Side-chain swaps in an antibody Fv against a peptidase M48 domain-containing protein

The target was a peptidase M48 domain-containing protein from the Terrabacteria group.

Target sequence: MKNFLYLIVQCTWGILQSLLGLINFLLHIRDRHYFYHGAVITEWNDKSSVSLGMFVFVTKEPYFYDKLKVEYTKDELLKRLLVHEYGHTLQSLILGPLYLIVIGIPSTLWGFLPNLHKKRKDEQISYFSFFTEGWANRLGEKVTGEKSMGNLVID

Starting Fv, numbered sequentially along each chain: VH: QVQLVQSGAEVKKPGASVKVSCKASGYTFNQDHMNWVRQAPRQGLEWMGMISLQEGVTRYAQKFKDRVTMTRDTSTSTVYMELSSLRSEDTAVYYCARSDRASEDNPGFDYWGQGTLVTVSS VL: DIVMTQTPLSLSVTPGQPASISCRSSESLVDSKGNTDLYWYLHKPGQPPQLLIYLASNRYSGVPDRFSGSGSGTDFTLKISRVEAEDVGVYYCMQILGVRQTFGGGTKVEIK

Here is the predicted structure of the unmutated complex.
């Protein structure tokens, strides 16, 4: 029942980002796919992860694993990252068409602008301290009951 | 500049506990590991354990796991090592040492505290 | 746990002569990135240990170029091309590959 409502809302209110996600899913149709709380998960070859509507593209090899491998296993970090990305799908449910503007653009700028990346690295600031990322953590944890990325420093 | 300043020397009786502090300065206290290493008289260096400063994850040497507790206080930038059920062979100098998690610059234990002598005698 | 074995236990060296210290690990120290997680420290009495060599072969900042590290896998060597009076102390290898770090037994270097 919950998964049916999740699907309906993502395919109506969240149609813009879910359509982009569907296109990317089809481009990666040969990769492994599975369901997680109504979202469609694709394990792709990129070292980063992204969420588009009901579609999540999760790395098998996170670029930050070597920084955190002493205290965490790869499987543990991958599960926490999945919870985080699922949280982005919940932001899509809430914001609908505004998701791409309110979450997508600010999160992309926070992640990829060279001066912001340098600041996070130099000052050891958590990527997840930014409001778009912290909110995804909280939503994912609340709905799944599983631990997300917290305030881990990954840069 | 990174500095690690430890608490002063202590004298304890067998069966007691000791808690050694290590106050960090000169870097952001929430992203690295703090390690504890000891040297007993006429013996080598012995790693006791570490604490991750981000989420307080601890890893202890098997020899000490039932007697050692490591904690952190992020508000004061201080790490603590508590060793319980002290024996005379626990007489040693105890060091804290930072390890940096940067993969290409992984310099191991690059900064050390000054050491804290703990003497266990009846 | 990874066992680190150092030889010799002690060296007595004429000033200006070379010295060589061996360290052997019970397992390969090569990590997933291809780095060798082996470290060399000098411990002088009354001082904390000081880092000499990181990742098997790299000299740490401020370490004189008479110190060099070599080896990979399980067999490692620290060489001092010309031993000086200030080099007296106990040398340790250490591994960081495992969940639990371990030191070698130490090699005492002294001037005869």
């Amino acid at each position: 029942m919950k998964n049916f409502l999740y699907l309906i809302v993502q395919c109506t209110w969240g149609i813009l980002q879910s359509l982009l996600g569907l296109i990317n899913f089809l481009l990666h149709i040969r990769d492994r796919h599975y369901f997680y709380h109504g979202a469609v998960i694709t394990e792709w070859n990129d070292k980063s992860s992204v969420s588009l509507g009901m579609f999540v593209f999760v790395t098998k090899e996170p670029y930050f694993y070597d920084k955190l491998k002493v205290e965490y296993t790869k499987d543990e970090l991958l599960k926490r990252l999945l919870v985080h990305e699922y949280g982005h799908t919940l932001q899509s449910l809430i914001l609908g068409p505004l998701y791409l503007i309110v979450i997508g653009i600010p999160s992309t700028l926070w992640g990829f602008l060279p001066n912001l990346h340098k600041k996070r690295k130099d000052e050891q600031i958590s990527y997840f301290s930014f409001f778009t990322e912290g909110w995804a953590n909280r939503l994912g944890e609340k709905v799944t009951g599983e631990k997300s990325m917290g305030n881990l420093v990954i840069d | 500049q990174v500095q690690l300043v430890q608490s002063g020397a202590e004298v304890k009786k067998p069966g007691a506990s000791v808690k050694v502090s290590c106050k960090a300065s000169g870097y952001t206290f929430n992203q690295d590991h703090m390690n504890w290493v000891r040297q007993a008289p006429r013996q080598g260096l012995e790693w006791m354990g570490m604490i991750s400063l981000q989420e307080g994850v601890t890893r202890y040497a098997q020899k000490f796991k039932d007697r050692v507790t490591m904690t952190r206080d992020t508000s004061t930038s201080t790490v603590y090592m508590e060793l319980s059920s002290l024996r005379s062979e626990d007489t040693a100098v105890y060091y804290c040492a930072r390890s940096d998690r940067a993969s290409e610059d992984n310099p191991g234990f690059d900064y050390w505290g000054q050491g804290t002598l703990v003497t266990v005698s009846s | 746990d990874i066992v680190m074995t150092q030889t010799p236990l002690s060296l007595s060296v004429t000033p200006g002569q070379p010295a060589s210290i061996s360290c052997r690990s019970s397992e390969s120290l090569v990590d997933s990135k291809g780095n060798t997680d082996l470290y060399w420290y000098l411990h002088k009495p009354g001082q904390p240990p000081q880092l000499l060599i990181y990742l098997a072969s790299n000299r740490y900042s401020g370490v004189p170029d008479r110190f060099s590290g070599s080896g990979s896998g399980t067999d490692f060597t620290l060489k001092i091309s010309r031993v000086e009076a200030e080099d007296v102390g106990v040398y340790y290898c250490m591994q960081i590959l495992g969940v639990r770090q371990t030191f070698g037994g130490g090699t005492k270097v002294e001037i005869k």

All structures and effects on binding were computed, not measured.

Trial 1. VH H33S was paired with VL G98T. VH His33 had rested against target Val70 and Glu71, hydrogen-bonding to the latter, while VL Gly98 had no steady contact. Predicted affinity rose sharply, and both swaps were kept. VH Ser33 only grazed target Glu71, and VL Thr98 brushed target Lys69 and Val70. Elsewhere, VH Met50 replaced VH Val57 against target Glu71, VH Arg59 gained a salt bridge to target Glu76, and VL Asp31 approached the like-charged target Asp66. The benefit may have come from this resettling, but neither swap could be credited alone.

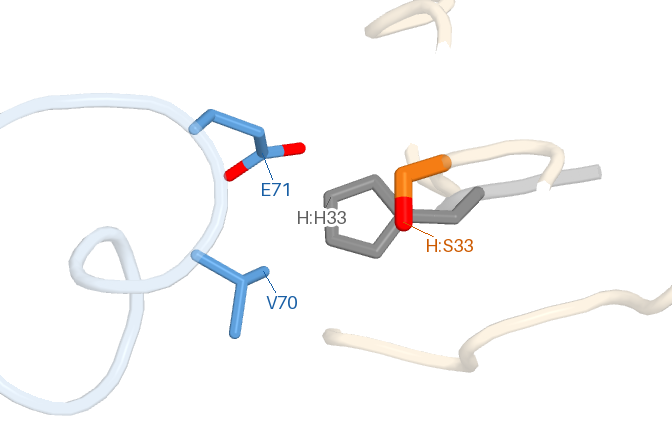
VH H33S beside target Val70 and Glu71, with the old side chain gray, the new one orange and target residues blue. Dashes in these pictures mark polar contacts in a single prediction; some don't hold up in repeat predictions, and the text doesn't count them.

Trial 2. VH S52I and E104S were combined with VL D37N and V99I. VH Ser52 had touched target Glu71, and VL Val99 target Val70 and Tyr72; VH Glu104 and VL Asp37 had formed salt bridges with target Lys121 and Lys69, respectively. The variant scored above the best design so far and replaced it. Both isoleucines lay against target Glu71 and Tyr72, with VL Ile99 also reaching target Thr73. Both salt bridges disappeared, but VH Glu55 gained one to target Lys147, and VH Gln54 moved its hydrogen bond from the backbone of target Val153 to that of Asn151. Added nonpolar packing may have outweighed the lost ion pairs.

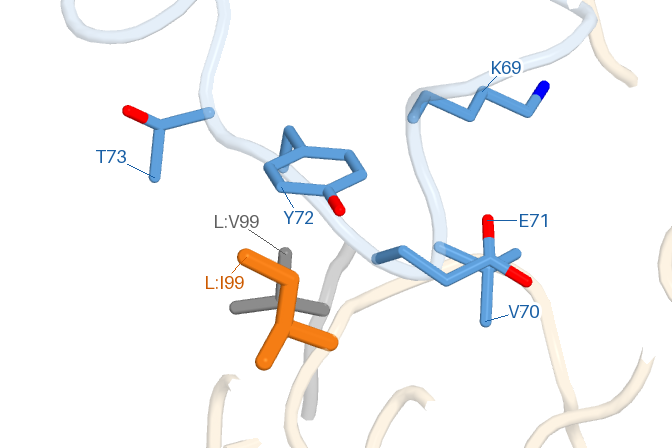
VL V99I beside the target stretch from Lys69 to Thr73.

Trial 3. VH R101Y and VL K33N came next. VH Arg101 had touched target Leu68 and formed a salt bridge with Glu71, while VL Lys33 had lain against target Asp66. Predicted affinity was essentially unchanged, and the swaps were not retained. VH Tyr101 met target Val70 and Glu71, VL Asn33 stayed against target Asp66, and the VH Ala102 backbone gained a hydrogen bond to target Lys67. The new contacts apparently balanced those lost.

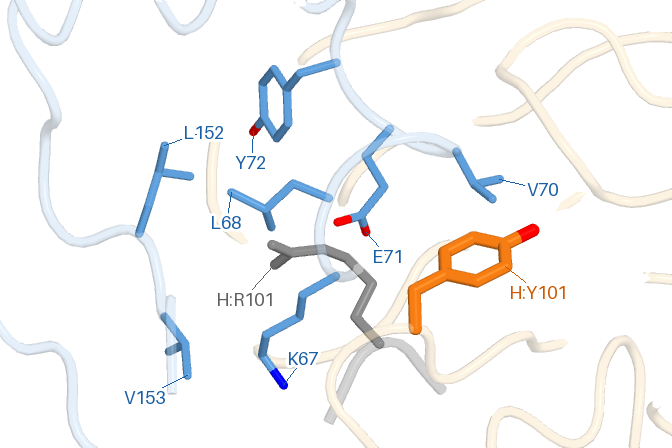
VH R101Y with target Lys67, Leu68, Val70 and Glu71.

Trial 4. VH received S33Y, I52N, Q54L and E55K. VH Ser33 had grazed target Glu71, VH Ile52 had covered target Glu71 and Tyr72, and VH Gln54 had bonded to the target Asn151 backbone. VH Glu55 had paired with target Arg80 and Lys147, hydrogen-bonded to Tyr72 and touched Leu152. This variant was expected to be a much weaker binder and was dropped. It could not be placed reliably on the target. A lysine facing two basic residues was a plausible cause, though the other swaps may have contributed.

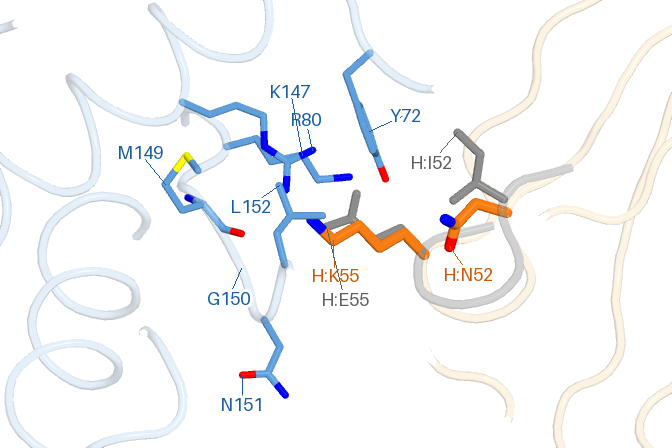
VH E55K and I52N, laid onto the earlier design's pose, near target Tyr72, Arg80, Lys147 and Leu152.

Trial 5. VH M50I changed a methionine that had rested on target Glu71. Predicted affinity fell steeply, so methionine stayed. VH Ile50 made only glancing contact with target Val70 and Glu71. The shorter, β-branched side chain probably lacked the reach and flexibility to fill the same space, despite being hydrophobic too.

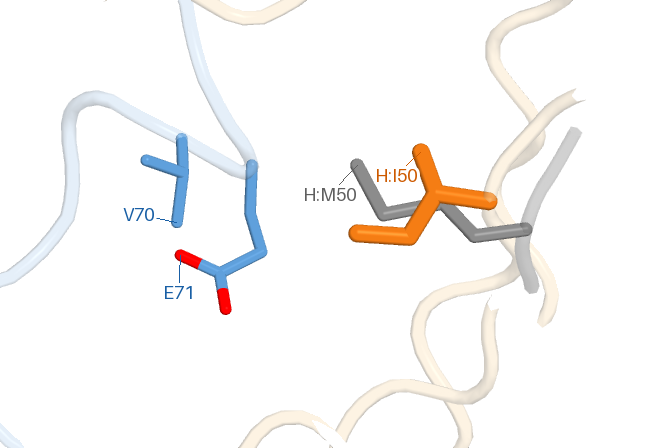
VH M50I beside target Val70 and Glu71.

Trial 6. VH R101K replaced the arginine that had touched target Leu68 and paired with Glu71. It scored about level with the best design so far, which stood. VH Lys101 preserved the salt bridge and hydrogen-bonded to the target Lys67 backbone. As in trial 3, arginine itself seemed dispensable here.

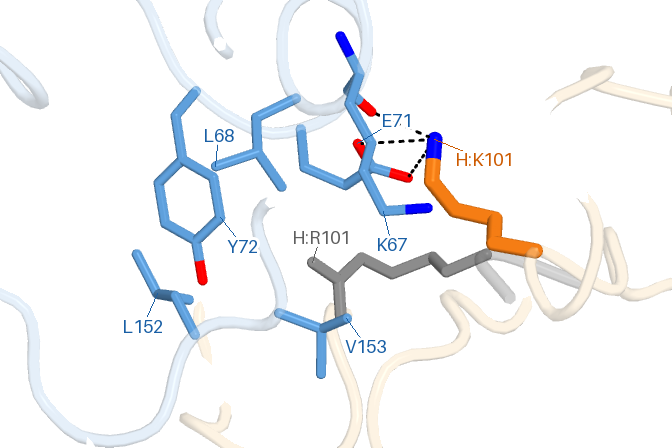
VH R101K with target Lys67, Leu68 and Glu71.

Trial 7. VL L97W was combined with VL T98G, a return to the starting glycine. Both old residues had lightly touched target Val70, and the leucine also target Lys69. The pair was expected to reduce affinity greatly and was discarded. No dependable binding geometry emerged. Tryptophan may have crowded the interface, or glycine loosened the loop, but the faint original contacts did not explain the loss.

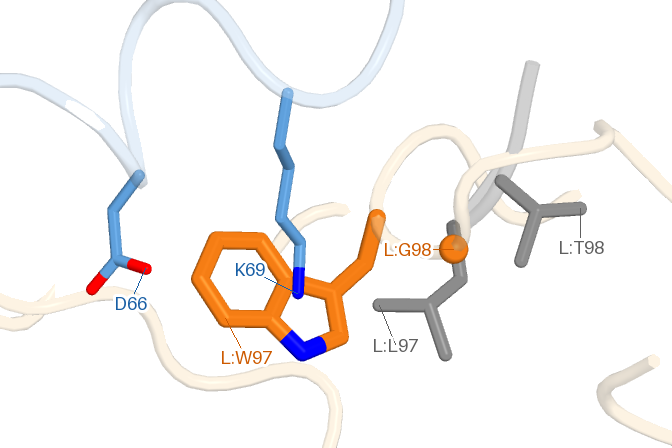
VL L97W and T98G near target Asp66 and Lys69.

Trial 8. VH I52K altered the isoleucine lying against target Glu71 and Tyr72. The variant scored far below the best design so far and was set aside. Its position on the target was uncertain. Although target Glu71 offered an opposite charge, a site that had accommodated serine and isoleucine may have been too confined for a long, charged side chain.

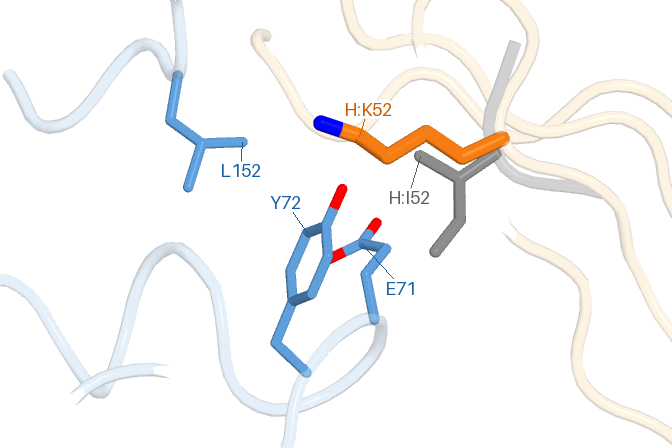
VH I52K, laid onto the earlier design's pose, with target Glu71, Tyr72 and Leu152.

Trial 9. VH S33F and Q54F accompanied VL S32T and I99E. VH Ser33 had brushed target Glu71, and VL Ile99 had lain along target Glu71 to Thr73; VH Gln54 and VL Ser32 had hydrogen-bonded to the target's Asn151 backbone and Asp66, respectively. Predicted affinity fell sharply, and none of the swaps was kept. The complex was too uncertain to reveal new contacts. Aromatic bulk and a carboxylate near target Glu71 were both possible causes.

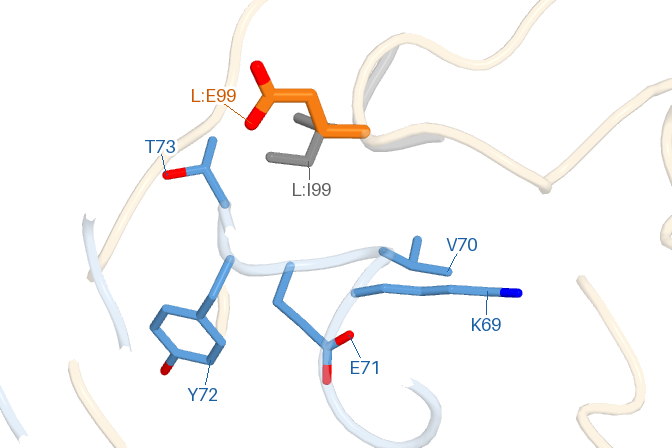
VL I99E with target Glu71, Tyr72 and Thr73.

Trial 10. VH S33Y was tried with VL I96V. The serine had skimmed target Glu71, and the isoleucine had pressed against target Val70. A far weaker binder was expected, so both old residues remained. Modelling gave no trustworthy arrangement of the partners. Every variant with a new aromatic ring at VH position 33 had fared badly, suggesting limited room, although that change was never tested alone.

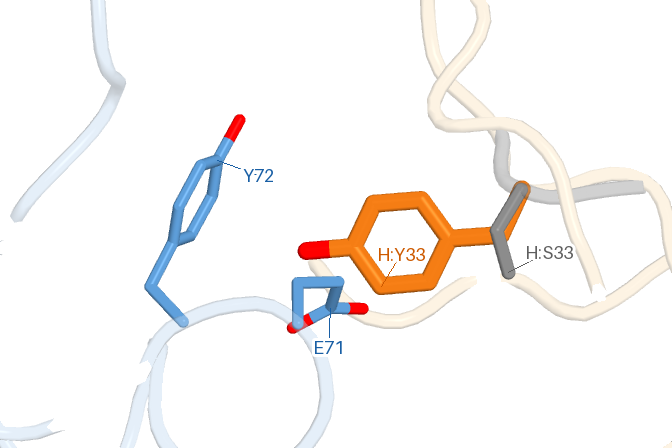
VH S33Y, laid onto the earlier design's pose, beside target Glu71 and Tyr72.

Trial 11. VH E55S joined VL S32G, I96Y and L97A. VH Glu55 had engaged target Tyr72, Arg80, Lys147 and Leu152, and VL Ser32 target Asp66. VL Ile96 had rested on target Val70, while VL Leu97 had grazed target Lys69 and Val70. The set scored far below the best design so far and was abandoned. With no reliable complex to inspect, lost salt bridges and crowding at target Val70 remained plausible but inseparable explanations.

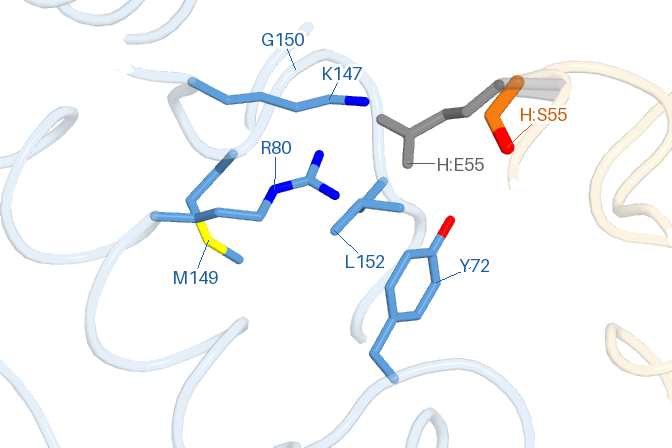
VH E55S, laid onto the earlier design's pose, near target Tyr72, Arg80, Lys147 and Leu152.

Trial 12. VL I99P and R100I changed adjacent residues. The isoleucine had covered target Glu71 to Thr73, whereas the arginine had made no lasting target contact. Predicted affinity fell a long way, and neither swap was adopted. VL Pro99 still lay along target Val70 to Thr73, and VL Ile100 made no steady contact, so the contacts did not account for the result. Either swap might have disturbed the loop's shape or support.

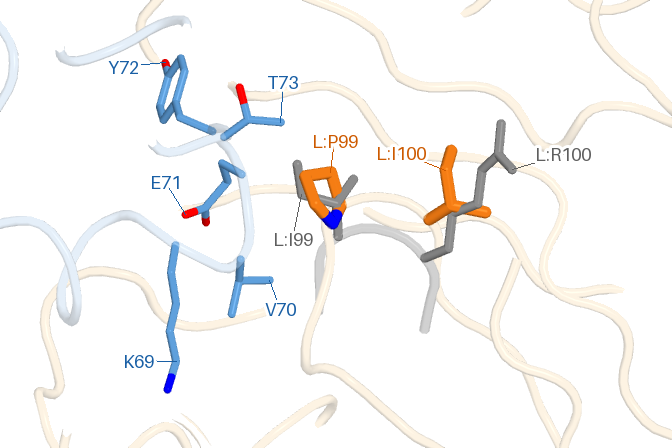
VL I99P and R100I beside target Lys69 to Thr73.

Trial 13. VL I99E, now alone, replaced the isoleucine against target Glu71, Tyr72 and Thr73. The swap was expected to reduce affinity severely and was rejected. VL Glu99 made only a backbone-to-backbone hydrogen bond with target Val70, and VH Glu55 lost its salt bridge to target Lys147. The likely costs were lost packing and a negative charge near target Glu71.

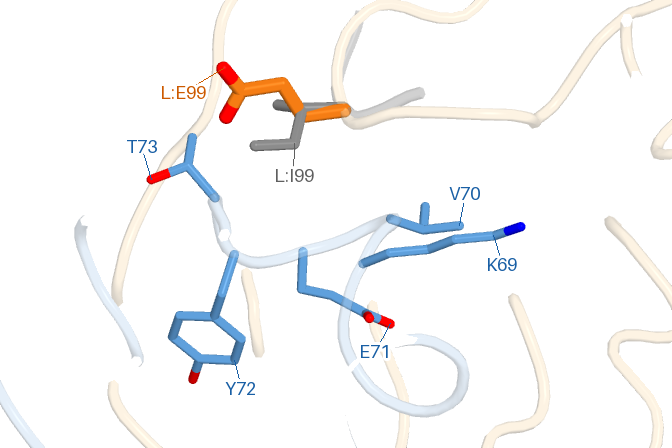
VL I99E alongside target Val70, Glu71, Tyr72 and Thr73.

Trial 14. VH Q54R changed the glutamine that had hydrogen-bonded to the target Asn151 backbone. It was expected to enhance affinity and was kept. VH Arg54 lay against target Val153, while VH Arg101 lost its salt bridge to target Glu71. Arginine's long side chain may have packed better beside the target's acidic C-terminal end, though the contacts explained the gain only partly.

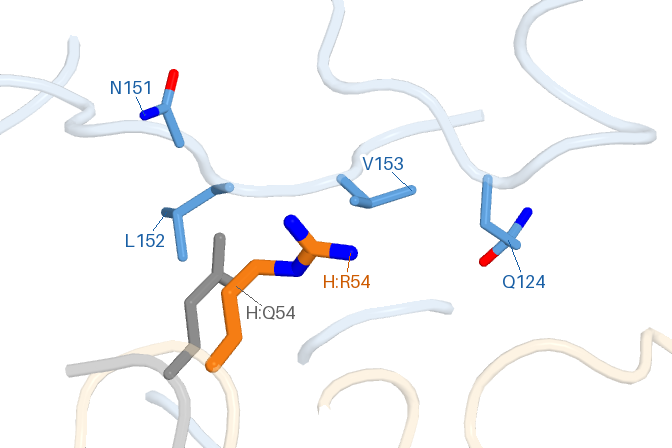
VH Q54R with target Gln124, Asn151, Leu152 and Val153.

The best design overall came from trial 14 and was expected to be a much stronger binder than the start. It carried VH H33S, S52I, Q54R and E104S, with VL D37N, G98T and V99I.

Final Fv: VH: QVQLVQSGAEVKKPGASVKVSCKASGYTFNQDSMNWVRQAPRQGLEWMGMIILREGVTRYAQKFKDRVTMTRDTSTSTVYMELSSLRSEDTAVYYCARSDRASSDNPGFDYWGQGTLVTVSS VL: DIVMTQTPLSLSVTPGQPASISCRSSESLVDSKGNTNLYWYLHKPGQPPQLLIYLASNRYSGVPDRFSGSGSGTDFTLKISRVEAEDVGVYYCMQILTIRQTFGGGTKVEIK

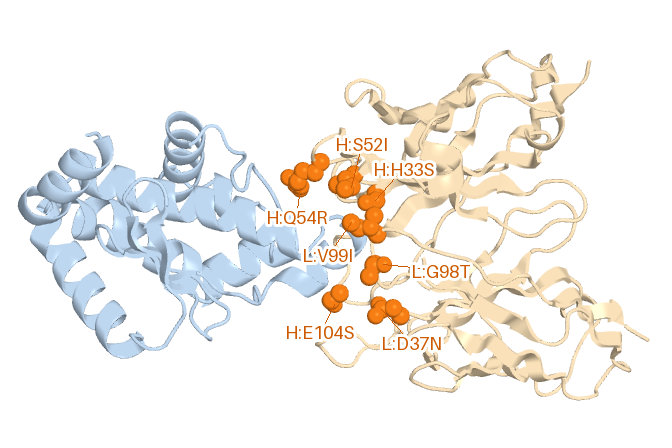
The whole final complex, with the target pale blue, the binder pale orange and side chains that differ from the start as orange spheres.

The predictions favored a binder that surrounded target Val70 to Thr73 with well-fitted nonpolar side chains: VH Met50 and Ile52, and VL Ile96 and Ile99. A small residue suited VH position 33, where serine hydrogen-bonded to target Glu71 in the final model. Polar partners ringed this core, with VH Glu55 facing target Arg80 and Lys147, VH Arg59 facing target Glu76, VL Asp31 facing target Lys69, and VL Ser32 bonding to target Asp66. Arginine was preferred to glutamine at VH position 54, while VH position 101 tolerated lysine or, in a paired swap, tyrosine.

Single swaps argued against isoleucine at VH position 50, lysine at VH position 52 and glutamate at VL position 99. Combined swaps argued, less specifically, against aromatic bulk at VH position 33, loss of the acid at VH position 55, and further reshaping of VL positions 96 to 100.